The target is the YgjP-like metallopeptidase domain-containing protein from bacterium 1XD42-8.

Target sequence: MQINLSGNKYTVEKKPNRIVLTAPEGATTEGKEQALTEWYRTELKRVLKPVFDDCKTRTGIDAEEVRIKKMKTRWGTCNIEKRRIWVNLQLVKKPPECLEYIIIHELVHLIESTHTNRFSALVEEHCPTWKDAKKLLTELPLDYIEKGDIFGDEE

Starting binder, the first parent sequence: QDERIEIYDYFKNGKLYQFIVEERNGKYSLKYYLFGKKYPFKNLTREEVEEIFEKAIKIIDSQ

A model of the two together, with the target as the first chain:
């Protein structure tokens, strides 16, 4: 995948056991991080579409749109009024069942806005593996990748 | 003269460890976050990088 940022051309290639970012000479740490973030966003968008369509079909619950953003404290959110779901960019680094669980969890908020017994029953009905996914997300609730974690701390 | 950055993900017990290698002109610099720390090894051969990865994985597995 080729990524153009501020006149610089980056290439990102996924290998079986690694990701290879190729940057032009003199690329800044910030530019390399931005290119990698854009690759992760594109990869999550690619995976998100078929997973969301499957979750929509399985639950019978429709949302107007699903969007991706990096979040500090949550794996997803739901704007019930706009019928819009946000998923955390960091889900691209988690097992696929985590993304499925978060999407179903946020879709169920469109018909049961609070975490009632009915909410839990609906999530379990449509996502039988939800306990395993929740456990994975709780044990590593969010990546501890802070600004500069990948390419920072050059000191 | 491009830079190559290789990112390896190792999952152990629900934790993500990332190994980051920067390559330029056949020489490797290990930018690696073990336990949240960076290891700025420079001018390594590919074999030396692989040895460091093996040692790091053994440390992670011993926890």
């Amino acid at each position: 995948m080729q990524i153009n940022l501020s006149g610089n051309k980056y290439t990102v290639e996924k290998k079986p056991n690694r990701i290879v970012l190729t940057a032009p000479e003199g690329a800044t740490t910030e530019g390399k991080e931005q290119a990698l973030t854009e690759w992760y966003r594109t990869e999550l968008k690619r995976v998100l579409k078929p997973v969301f369509d499957d979750c929509k079909t399985r639950t019978g619950i429709d949302a107007e749109e699903v969007r991706i953003k990096k979040m500090k404290t949550r794996w997803g959110t739901c704007n019930i009024e706009k019928r819009r779901i946000w998923v955390n960019l960091q889900l691209v680094k988690k097992p696929p069942e985590c993304l499925e669980y978060i999407i179903i969890h946020e879709l169920v908020h469109l018909i049961e806005s609070t975490h009632t017994n009915r909410f839990s029953a609906l999530v379990e009905e449509h996502c039988p593996t939800w306990k395993d996914a929740k456990k994975l997300l709780t044990e590593l609730p969010l990546d501890y990748i802070e600004k500069g974690d990948i390419f920072g701390d050059e000191e | 003269q491009d830079e190559r950055i290789e990112i390896y993900d190792y999952f152990k017990n629900g934790k993500l460890y990332q190994f980051i290698v920067e390559e330029r002109n056949g020489k490797y610099s290990l930018k690696y976050y073990l336990f949240g720390k960076k290891y700025p090894f420079k001018n390594l051969t590919r074999e030396e990088v692989e040895e460091i990865f093996e040692k790091a994985i053994k440390i992670i597995d011993s926890q």

Every structure and binding effect described here was computed, not measured in a laboratory.

### p.Glu6Asp/p.Lys15Arg

The first mutant paired two edits that kept their charges. Glu6, on the binder's first strand, lay against the target's Arg18 and Val20 and formed a salt bridge with Arg18. Lys15, on the second strand, made only slight contact with the target's Leu140. The mutant outperformed the parent sequence in silico, and both edits were carried forward. Asp6 kept the salt bridge to the target's Arg18 but no longer reached Val20, while Arg15 touched Leu140 as lightly as before. The shorter acid may suit Arg18 better, but the pair does not show which edit helped.

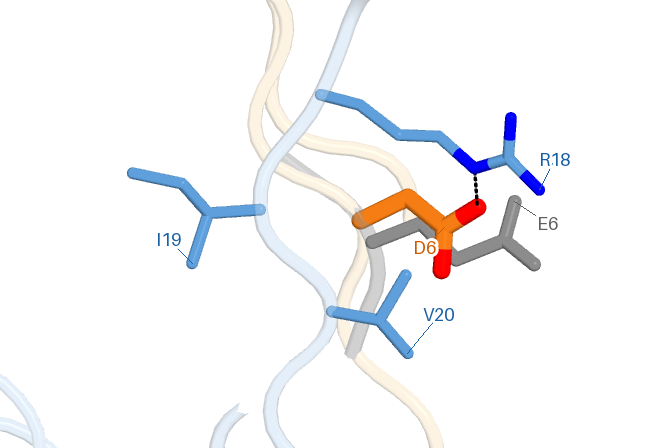
The p.Glu6Asp edit beside the target's Arg18, Ile19 and Val20, with the old side chain in gray, the new one in orange and the target's residues in blue. In every panel, a dashed line is a polar contact in that particular model; the text follows the consensus of the predictions, so the two can differ.

### p.Ile7Phe

Ile7, on the first strand, paired backbone to backbone with the target's Ile19, and its side chain rested on the target's Leu36. The edit put an aromatic ring in its place. Predicted affinity fell sharply, and the parent sequence was kept. The model no longer settled on a trustworthy arrangement for Phe7, so no new contacts can be read from it. The ring was probably too bulky for the space that isoleucine had filled.

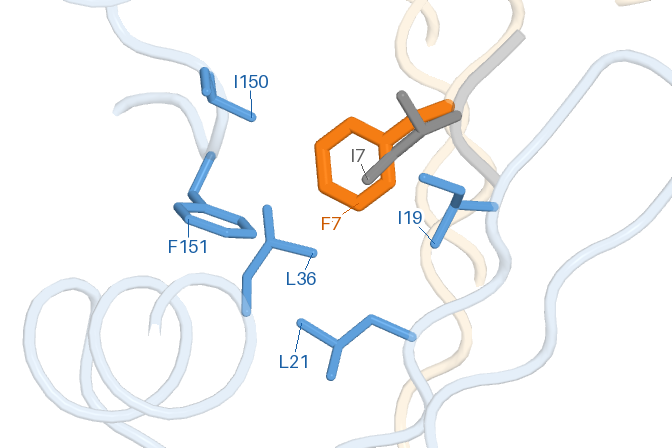
The p.Ile7Phe edit, with the target's Ile19, Leu21, Leu36, Ile150 and Phe151.

### p.Ile7Val/p.Arg24Leu

This mutant trimmed Ile7 to valine. It also replaced Arg24, on the second strand, which lay against the target's Glu25 and formed a salt bridge with it. The mutant was predicted to bind about as tightly as the parent sequence, which stayed in place. Val7 kept the backbone pairing with the target's Ile19 but lost Leu36; Leu24 still rested on Glu25 without the salt bridge, and the binder's Ile5 gained contact with the target's Lys32. The smaller aliphatic side chain at position 7 was apparently tolerated, at least in this pairing.

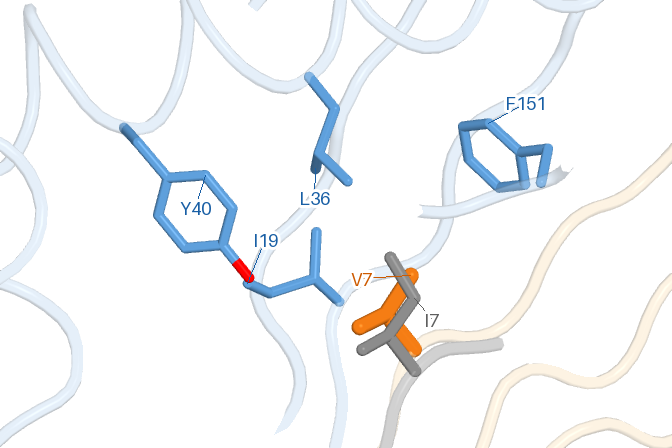
The p.Ile7Val edit, with the target's Ile19, Leu36, Tyr40 and Phe151.

### p.Glu3Met/p.Tyr8Phe

Two first-strand residues changed together. Glu3 paired through its backbone with the target's Ala23 and formed a salt bridge with the target's Lys32. Tyr8 lay against the target's Asn17 and Arg18. In silico, the mutant and the parent sequence were level, and neither edit was kept. Met3 retained the backbone pairing but not the salt bridge, and Phe8 still covered Arg18 but not Asn17. Phe8 kept the aromatic ring, which may be why removing the hydroxyl group cost little.

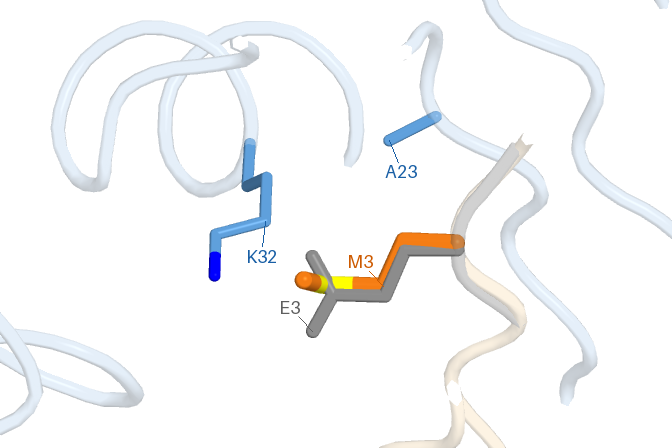
The p.Glu3Met edit, with the target's Ala23 and Lys32.

### p.Arg4Trp/p.Asp6Gln

Both edits fell on the first strand and removed a charge. Arg4 rested on the target's Val20 while sitting near the like-charged Arg18; Asp6 held its salt bridge to that same Arg18. The mutant was expected to be a weaker binder, so the parent sequence stood. Trp4 made only slight contact with the target's Val20, Leu21 and Thr22. Gln6 formed a hydrogen bond to Arg18 and also reached Val20, while the binder's Tyr8 lost Asn17. A neutral amide probably holds a positive arginine less firmly than an acid does, though Trp4 may share the blame.

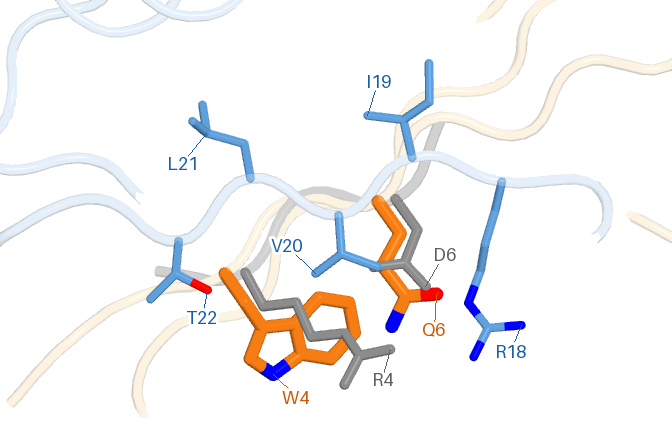
The p.Arg4Trp and p.Asp6Gln edits, with the target's Arg18, Ile19, Val20, Leu21 and Thr22.

### p.Ile5Val/p.Lys42Gly

Ile5, at the middle of the first strand's pairing, bonded backbone to backbone with the target's Leu21 and lay against Leu21 and Phe151. Lys42, in a loop, formed a salt bridge with the target's Asp153. Predicted affinity hardly moved, and the parent sequence was retained. Val5 kept the backbone pairing and its contact with Leu21 but lost Phe151. Gly42 had no lasting contact, while the binder's Glu3 gained a side-chain hydrogen bond to the backbone of the target's Gly26. That new bond may have offset some of the losses.

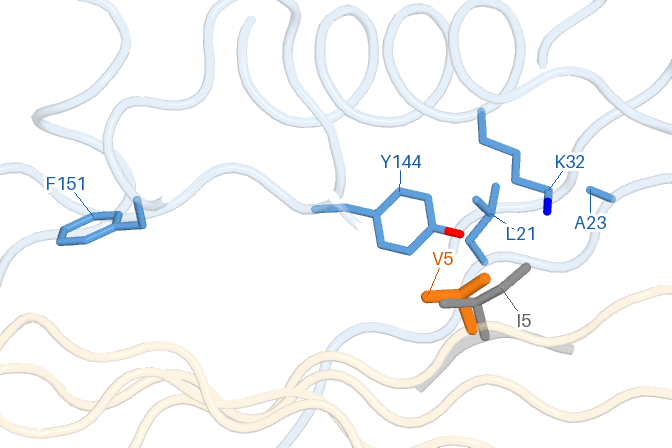
The p.Ile5Val edit, with the target's Leu21, Ala23, Lys32, Tyr144 and Phe151.

### p.Phe11Trp

Phe11, near the end of the first strand, rested on the target's Pro95. The edit enlarged the aromatic side chain. In silico, this mutant neither outperformed nor underperformed the parent sequence, which was left unchanged. Trp11 spread over the target's Lys93, Lys94 and Pro95. Elsewhere the binder's Leu16 met Lys93, Gln18 bonded to Tyr40, and the Lys38 side chain bonded to the backbone of Gly152. The contacts do not explain why these additions brought no predicted gain.

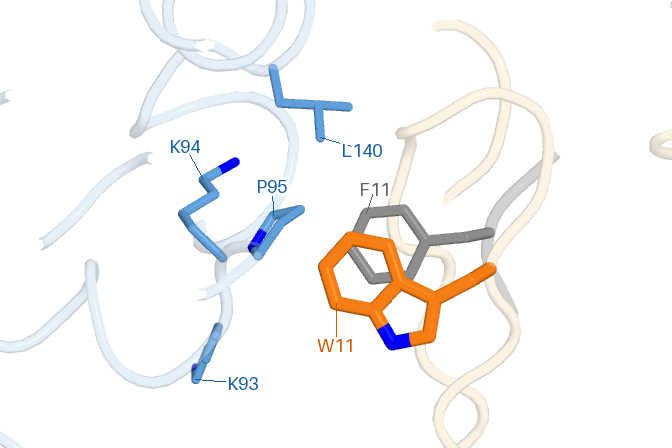
The p.Phe11Trp edit, with the target's Lys93, Lys94, Pro95 and Leu140.

### p.Leu16His/p.Lys38Gln

Leu16, on the second strand, lay against the target's Leu140. Lys38, on the fourth strand, contacted the target's Glu154 and formed a salt bridge with it. With both replaced, the mutant was predicted to bind more tightly than the parent sequence, and the two edits were carried forward. His16 covered the target's Lys93, Lys94 and Leu140, formed a hydrogen bond to Lys94, and bonded through its backbone to Glu139, which Arg15 now also touched. Gln38 had no lasting contact. The polar ring of histidine probably suited this lysine-rich patch better than leucine did, although neither edit was tested alone.

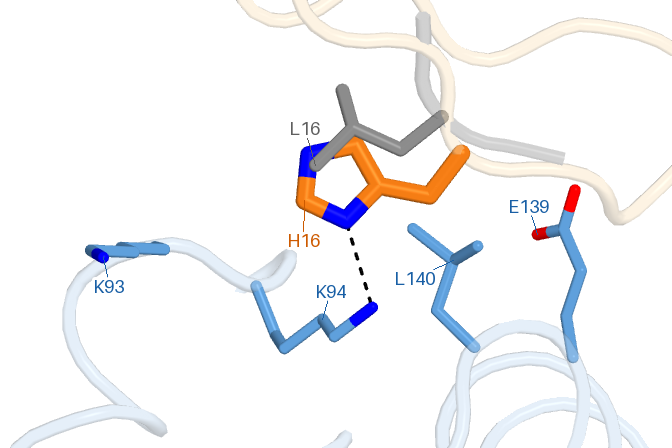
The p.Leu16His edit, with the target's Lys93, Lys94, Glu139 and Leu140.

### p.Asp2Glu/p.Gln18Ala

Asp2, in the loop before the first strand, rested on the target's Thr22. Gln18, on the second strand, had slight contact with the target's Lys93 and Ile150. One edit lengthened an acid, and the other removed most of a polar side chain. The mutant was expected to be a much weaker binder, and the parent sequence was kept. Glu2 still lay on Thr22, Ala18 only grazed the target's Tyr144, and the binder's His16 lost Lys94. These modest changes do not account for so large a fall.

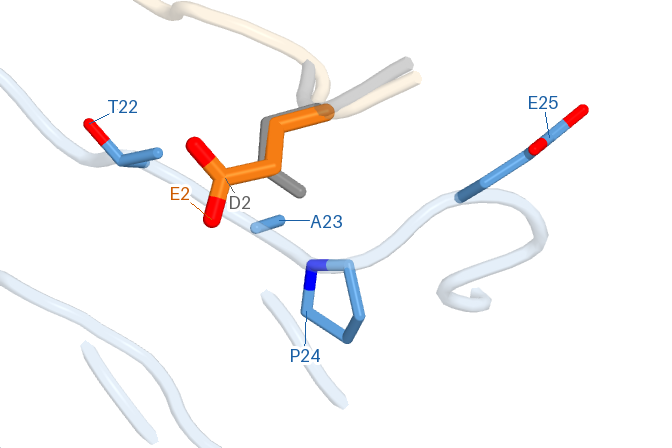
The p.Asp2Glu edit, with the target's Thr22, Ala23, Pro24 and Glu25.

### p.Glu23Arg/p.Tyr33Glu

Glu23, on the second strand, had no lasting contact with the target. Tyr33, on the third, lay against the target's Tyr144. This mutant reversed the charge at the first position and introduced one at the second. It underperformed the parent sequence by a wide margin in silico, and neither edit was kept. The modelled binder shifted: Arg23 and the binder's Arg4 formed salt bridges with the target's Glu154, but Asp6 came near that like-charged residue, and Ile5, Phe11 and Arg15 lost their contacts with Phe151, Pro95 and Glu139. Glu33 touched nothing steadily. Losing the aromatic ring at position 33 may have contributed, but the edits were not separated.

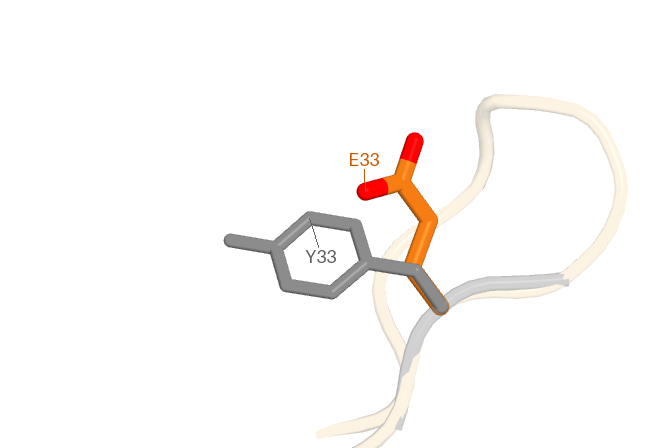
The p.Tyr33Glu edit, with the old binder laid onto the new pose and no target residue close enough to be drawn.

### p.Lys42Arg

Lys42, in its loop, now made only light contact with the target's Asp153 and Glu154. The edit kept the positive charge on a larger side chain. The predicted binding was essentially unchanged, and so was the parent sequence. Arg42 lightly touched Asp153 alone. With the charge conserved and the contact slight both before and after, a small effect seems reasonable.

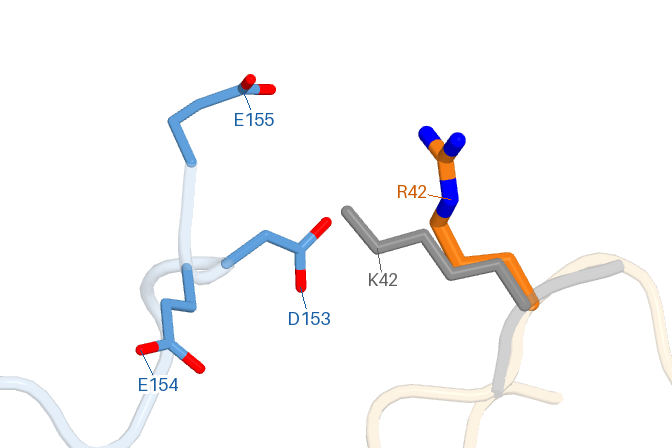
The p.Lys42Arg edit, with the target's Asp153, Glu154 and Glu155.

### p.Gln1His/p.Tyr8Trp

Gln1, at the binder's start, grazed the target's Glu25, while Tyr8 lay against the target's Asn17 and Arg18. Both edits introduced a ring or enlarged one. Predicted affinity dropped heavily, and the parent sequence remained. The model gave no dependable placement for His1 or Trp8. Tryptophan's extra bulk may have been harder to fit at position 8 than the phenylalanine tried earlier, but His1 cannot be ruled out as the cause.

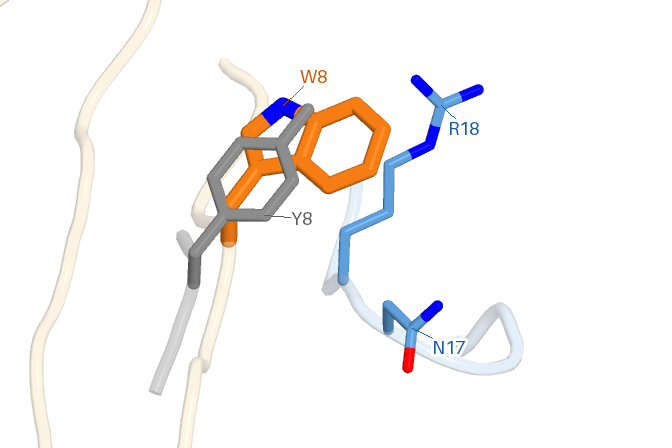
The p.Tyr8Trp edit, with the target's Asn17 and Arg18.

### p.Asp6Glu/p.His16Leu

This mutant returned positions 6 and 16 to their original residues. Asp6 held the salt bridge to the target's Arg18. His16 covered the target's Lys93, Lys94 and Leu140, with a hydrogen bond to Lys94 and a backbone bond to Glu139. The mutant was predicted to bind more weakly than the parent sequence, which kept Asp6 and His16. Glu6 preserved the salt bridge and regained Val20, but Leu16 rested only on Leu140, and the binder's Arg15 lost Glu139. The nonpolar leucine could not replace histidine's hydrogen bond to Lys94, a likely part of the loss.

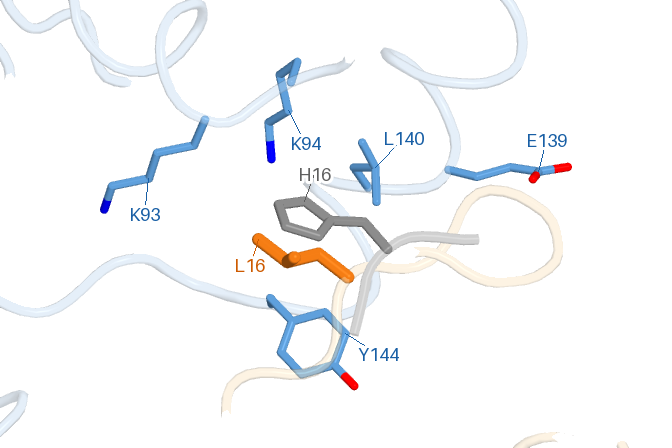
The p.His16Leu edit, with the target's Lys93, Lys94, Glu139, Leu140 and Tyr144.

### p.Lys31Leu

Lys31, on the third strand, lay against the target's Ile150, and its side chain bonded to the backbone of Asp149 and Ile150. The edit exchanged a charged side chain for a nonpolar one. The mutant outperformed the parent sequence in silico, and Leu31 was carried forward. The modelled binder shifted so that Leu31 rested on the target's Lys147. Ile5 exchanged Phe151 for Tyr144, Ile20 left Ile150, and His16 and Gln18 both reached Pro141. A neutral side chain probably sits beside the positive Lys147 more comfortably than another lysine would.

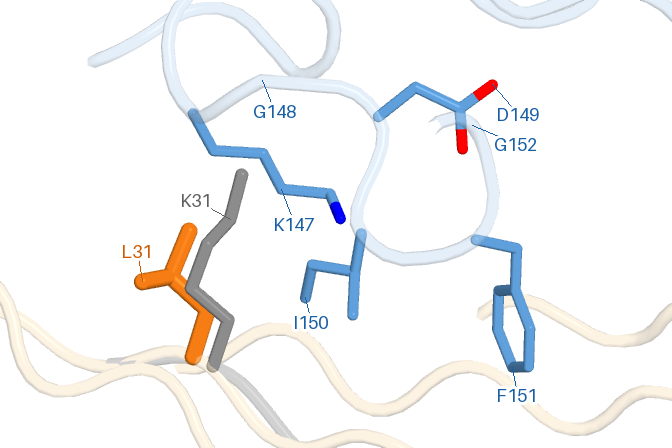
The p.Lys31Leu edit, with the target's Lys147, Gly148, Asp149, Ile150, Phe151 and Gly152.

### p.Glu3Leu

Glu3 now combined three interactions: backbone pairing with the target's Ala23, a side-chain hydrogen bond to the backbone of Gly26, and a salt bridge with Lys32. The edit removed its charge. The mutant was expected to be a weaker binder, and the parent sequence stayed as it was. Leu3 kept only the backbone pairing. The binder's Ile5 lost Tyr144, His16 lost Pro141 and Glu22 lost its bond to Tyr144, while Ile20 gained Phe151. Losing the negative charge near Lys32 is a plausible cause, although methionine had cost nothing overall in the earlier pair.

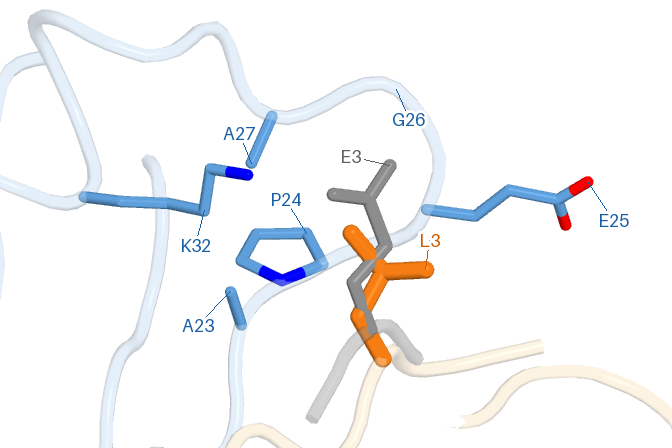
The p.Glu3Leu edit, with the target's Ala23, Pro24, Glu25, Gly26, Ala27 and Lys32.

### p.Arg4Lys/p.Gly14Ser

Arg4 rested on the target's Val20 near the like-charged Arg18. Gly14, in the loop between the first two strands, touched the target's Lys135 and Leu136 lightly. One edit preserved a charge; the other added a small polar side chain. The mutant was predicted to bind far more weakly, and neither change was adopted. Neither Lys4 nor Ser14 was placed reliably, so the contacts offer no explanation.

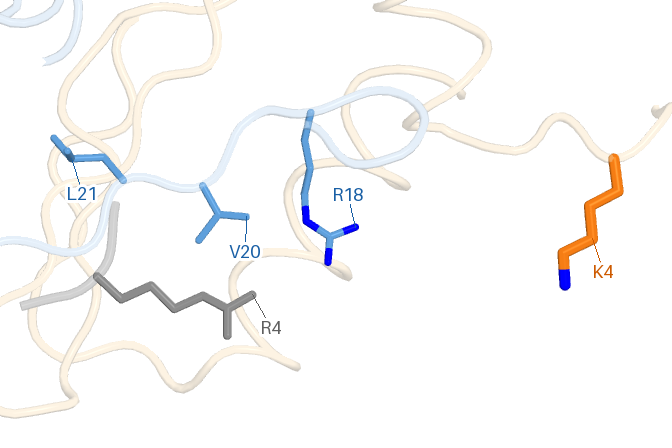
The p.Arg4Lys edit, with the mutant laid onto the earlier pose beside the target's Arg18, Val20 and Leu21.

### p.Phe11Trp/p.Glu22Asn

Phe11 now lay against the target's Lys94 and Pro95. Glu22, on the second strand, formed salt bridges with the target's Lys32 and Lys147, bonded to Tyr144, and rested on Tyr144 and Phe151. In silico, the mutant underperformed the parent sequence, which was retained. Trp11 added Leu136, but Asn22 only grazed Ile150 and Phe151. The binder shifted, and Ile5 exchanged Lys32 and Tyr144 for Phe151, Ile20 regained Ile150, Tyr33 met Tyr144, and Asn13 lost its backbone bond to Lys135. Neutral asparagine cannot form the salt bridges that glutamate made, which may explain part of the decline.

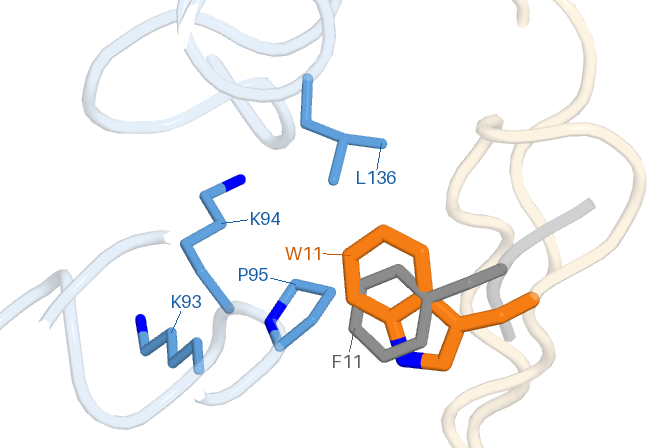
The p.Phe11Trp edit made together with p.Glu22Asn, with the target's Lys93, Lys94, Pro95 and Leu136.

### p.Phe11Trp again

The tryptophan edit was then made alone in the current parent sequence, where Phe11 lay against the target's Lys94 and Pro95. This time predicted affinity fell steeply, and Phe11 was kept. Trp11 touched the same two target residues, but the binder shifted. Ile5 lost Tyr144, Asn13 lost its backbone bond to Lys135, and His16 lost Lys94, while Gln1 gained backbone pairing with Glu25 and Ile20 gained Ile150. The larger ring may have disturbed this arrangement, even though the earlier parent sequence had accommodated it.

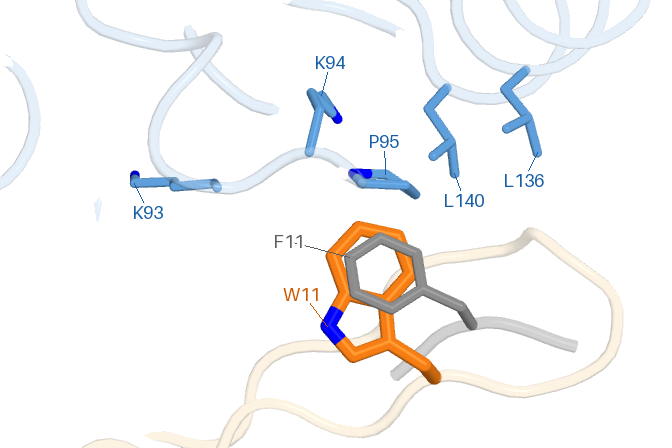
The p.Phe11Trp edit made alone, with the target's Lys93, Lys94, Pro95, Leu136 and Leu140.

### p.Arg24Glu

Arg24 now rested on the target's Phe151 and sat near the like-charged Lys32. The edit reversed its charge. The mutant was expected to be a far weaker binder, and the parent sequence was left intact. Glu24 had no reliable modelled position. An acid near Lys32 might have been expected to help, so simple charge matching does not explain the result.

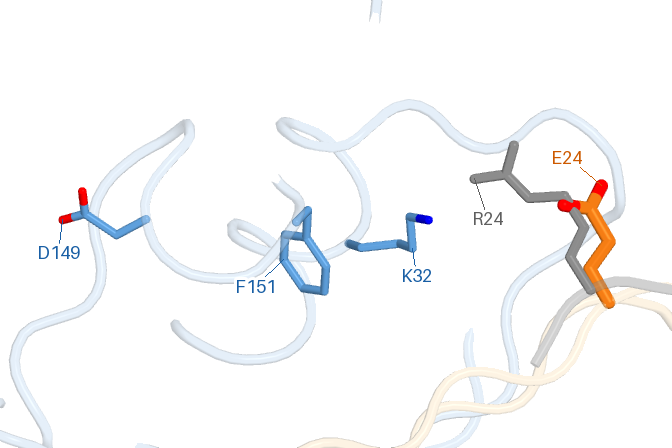
The p.Arg24Glu edit, with the target's Lys32, Asp149 and Phe151.

### The final design

The best design was therefore the parent sequence carrying Asp6, Arg15, His16, Leu31 and Gln38. It was predicted to bind far more tightly than the starting binder, through a confidently modelled interface.

Final binder: QDERIDIYDYFKNGRHYQFIVEERNGKYSLLYYLFGKQYPFKNLTREEVEEIFEKAIKIIDSQ

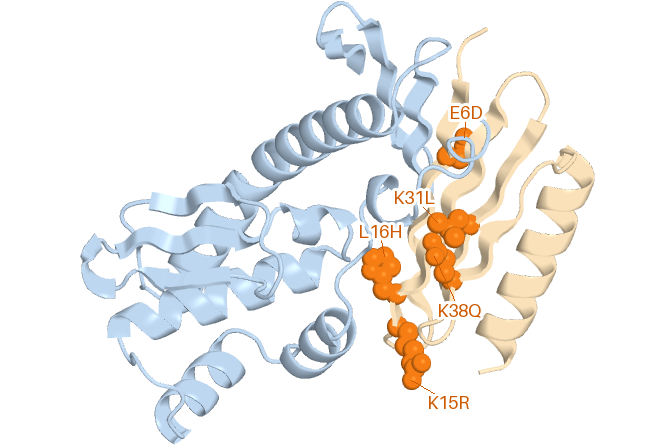
The whole final complex, with the target in pale blue, the binder in pale orange and the side chains that differ from the start as orange spheres.

### What this target wants from a binder

The predictions favor a first strand that pairs, through residues 3, 5 and 7, with the backbone of the target's Ala23, Leu21 and Ile19. Positions 5 and 7 want compact aliphatic side chains: valine was tolerated at both in paired edits, whereas phenylalanine at 7 was strongly disfavored.

Charge matters around this strand. Aspartate at 6 suits the target's Arg18, although its advantage over glutamate was never isolated. Glutamate at 3 faces Lys32 and is favored over leucine, while the methionine result leaves its importance less certain. Glutamate at 22 faces Lys32 and Lys147 and seems worth keeping, though it was tested only alongside Trp11.

Aromatic residues suit positions 8 and 11, where tyrosine or phenylalanine and phenylalanine, respectively, look safest. Tryptophan at 11 was harmful in the later parent sequence but not in the earlier one; at 8 it failed only in a pair. Histidine at 16 fits the patch around Lys93 and Lys94, again on paired evidence, and leucine at 31 suits the surface near Lys147. Position 42 appears permissive. The predictions advise against glutamate at 24 and urge caution with changes at 4, where both mutants fell but each carried a second edit.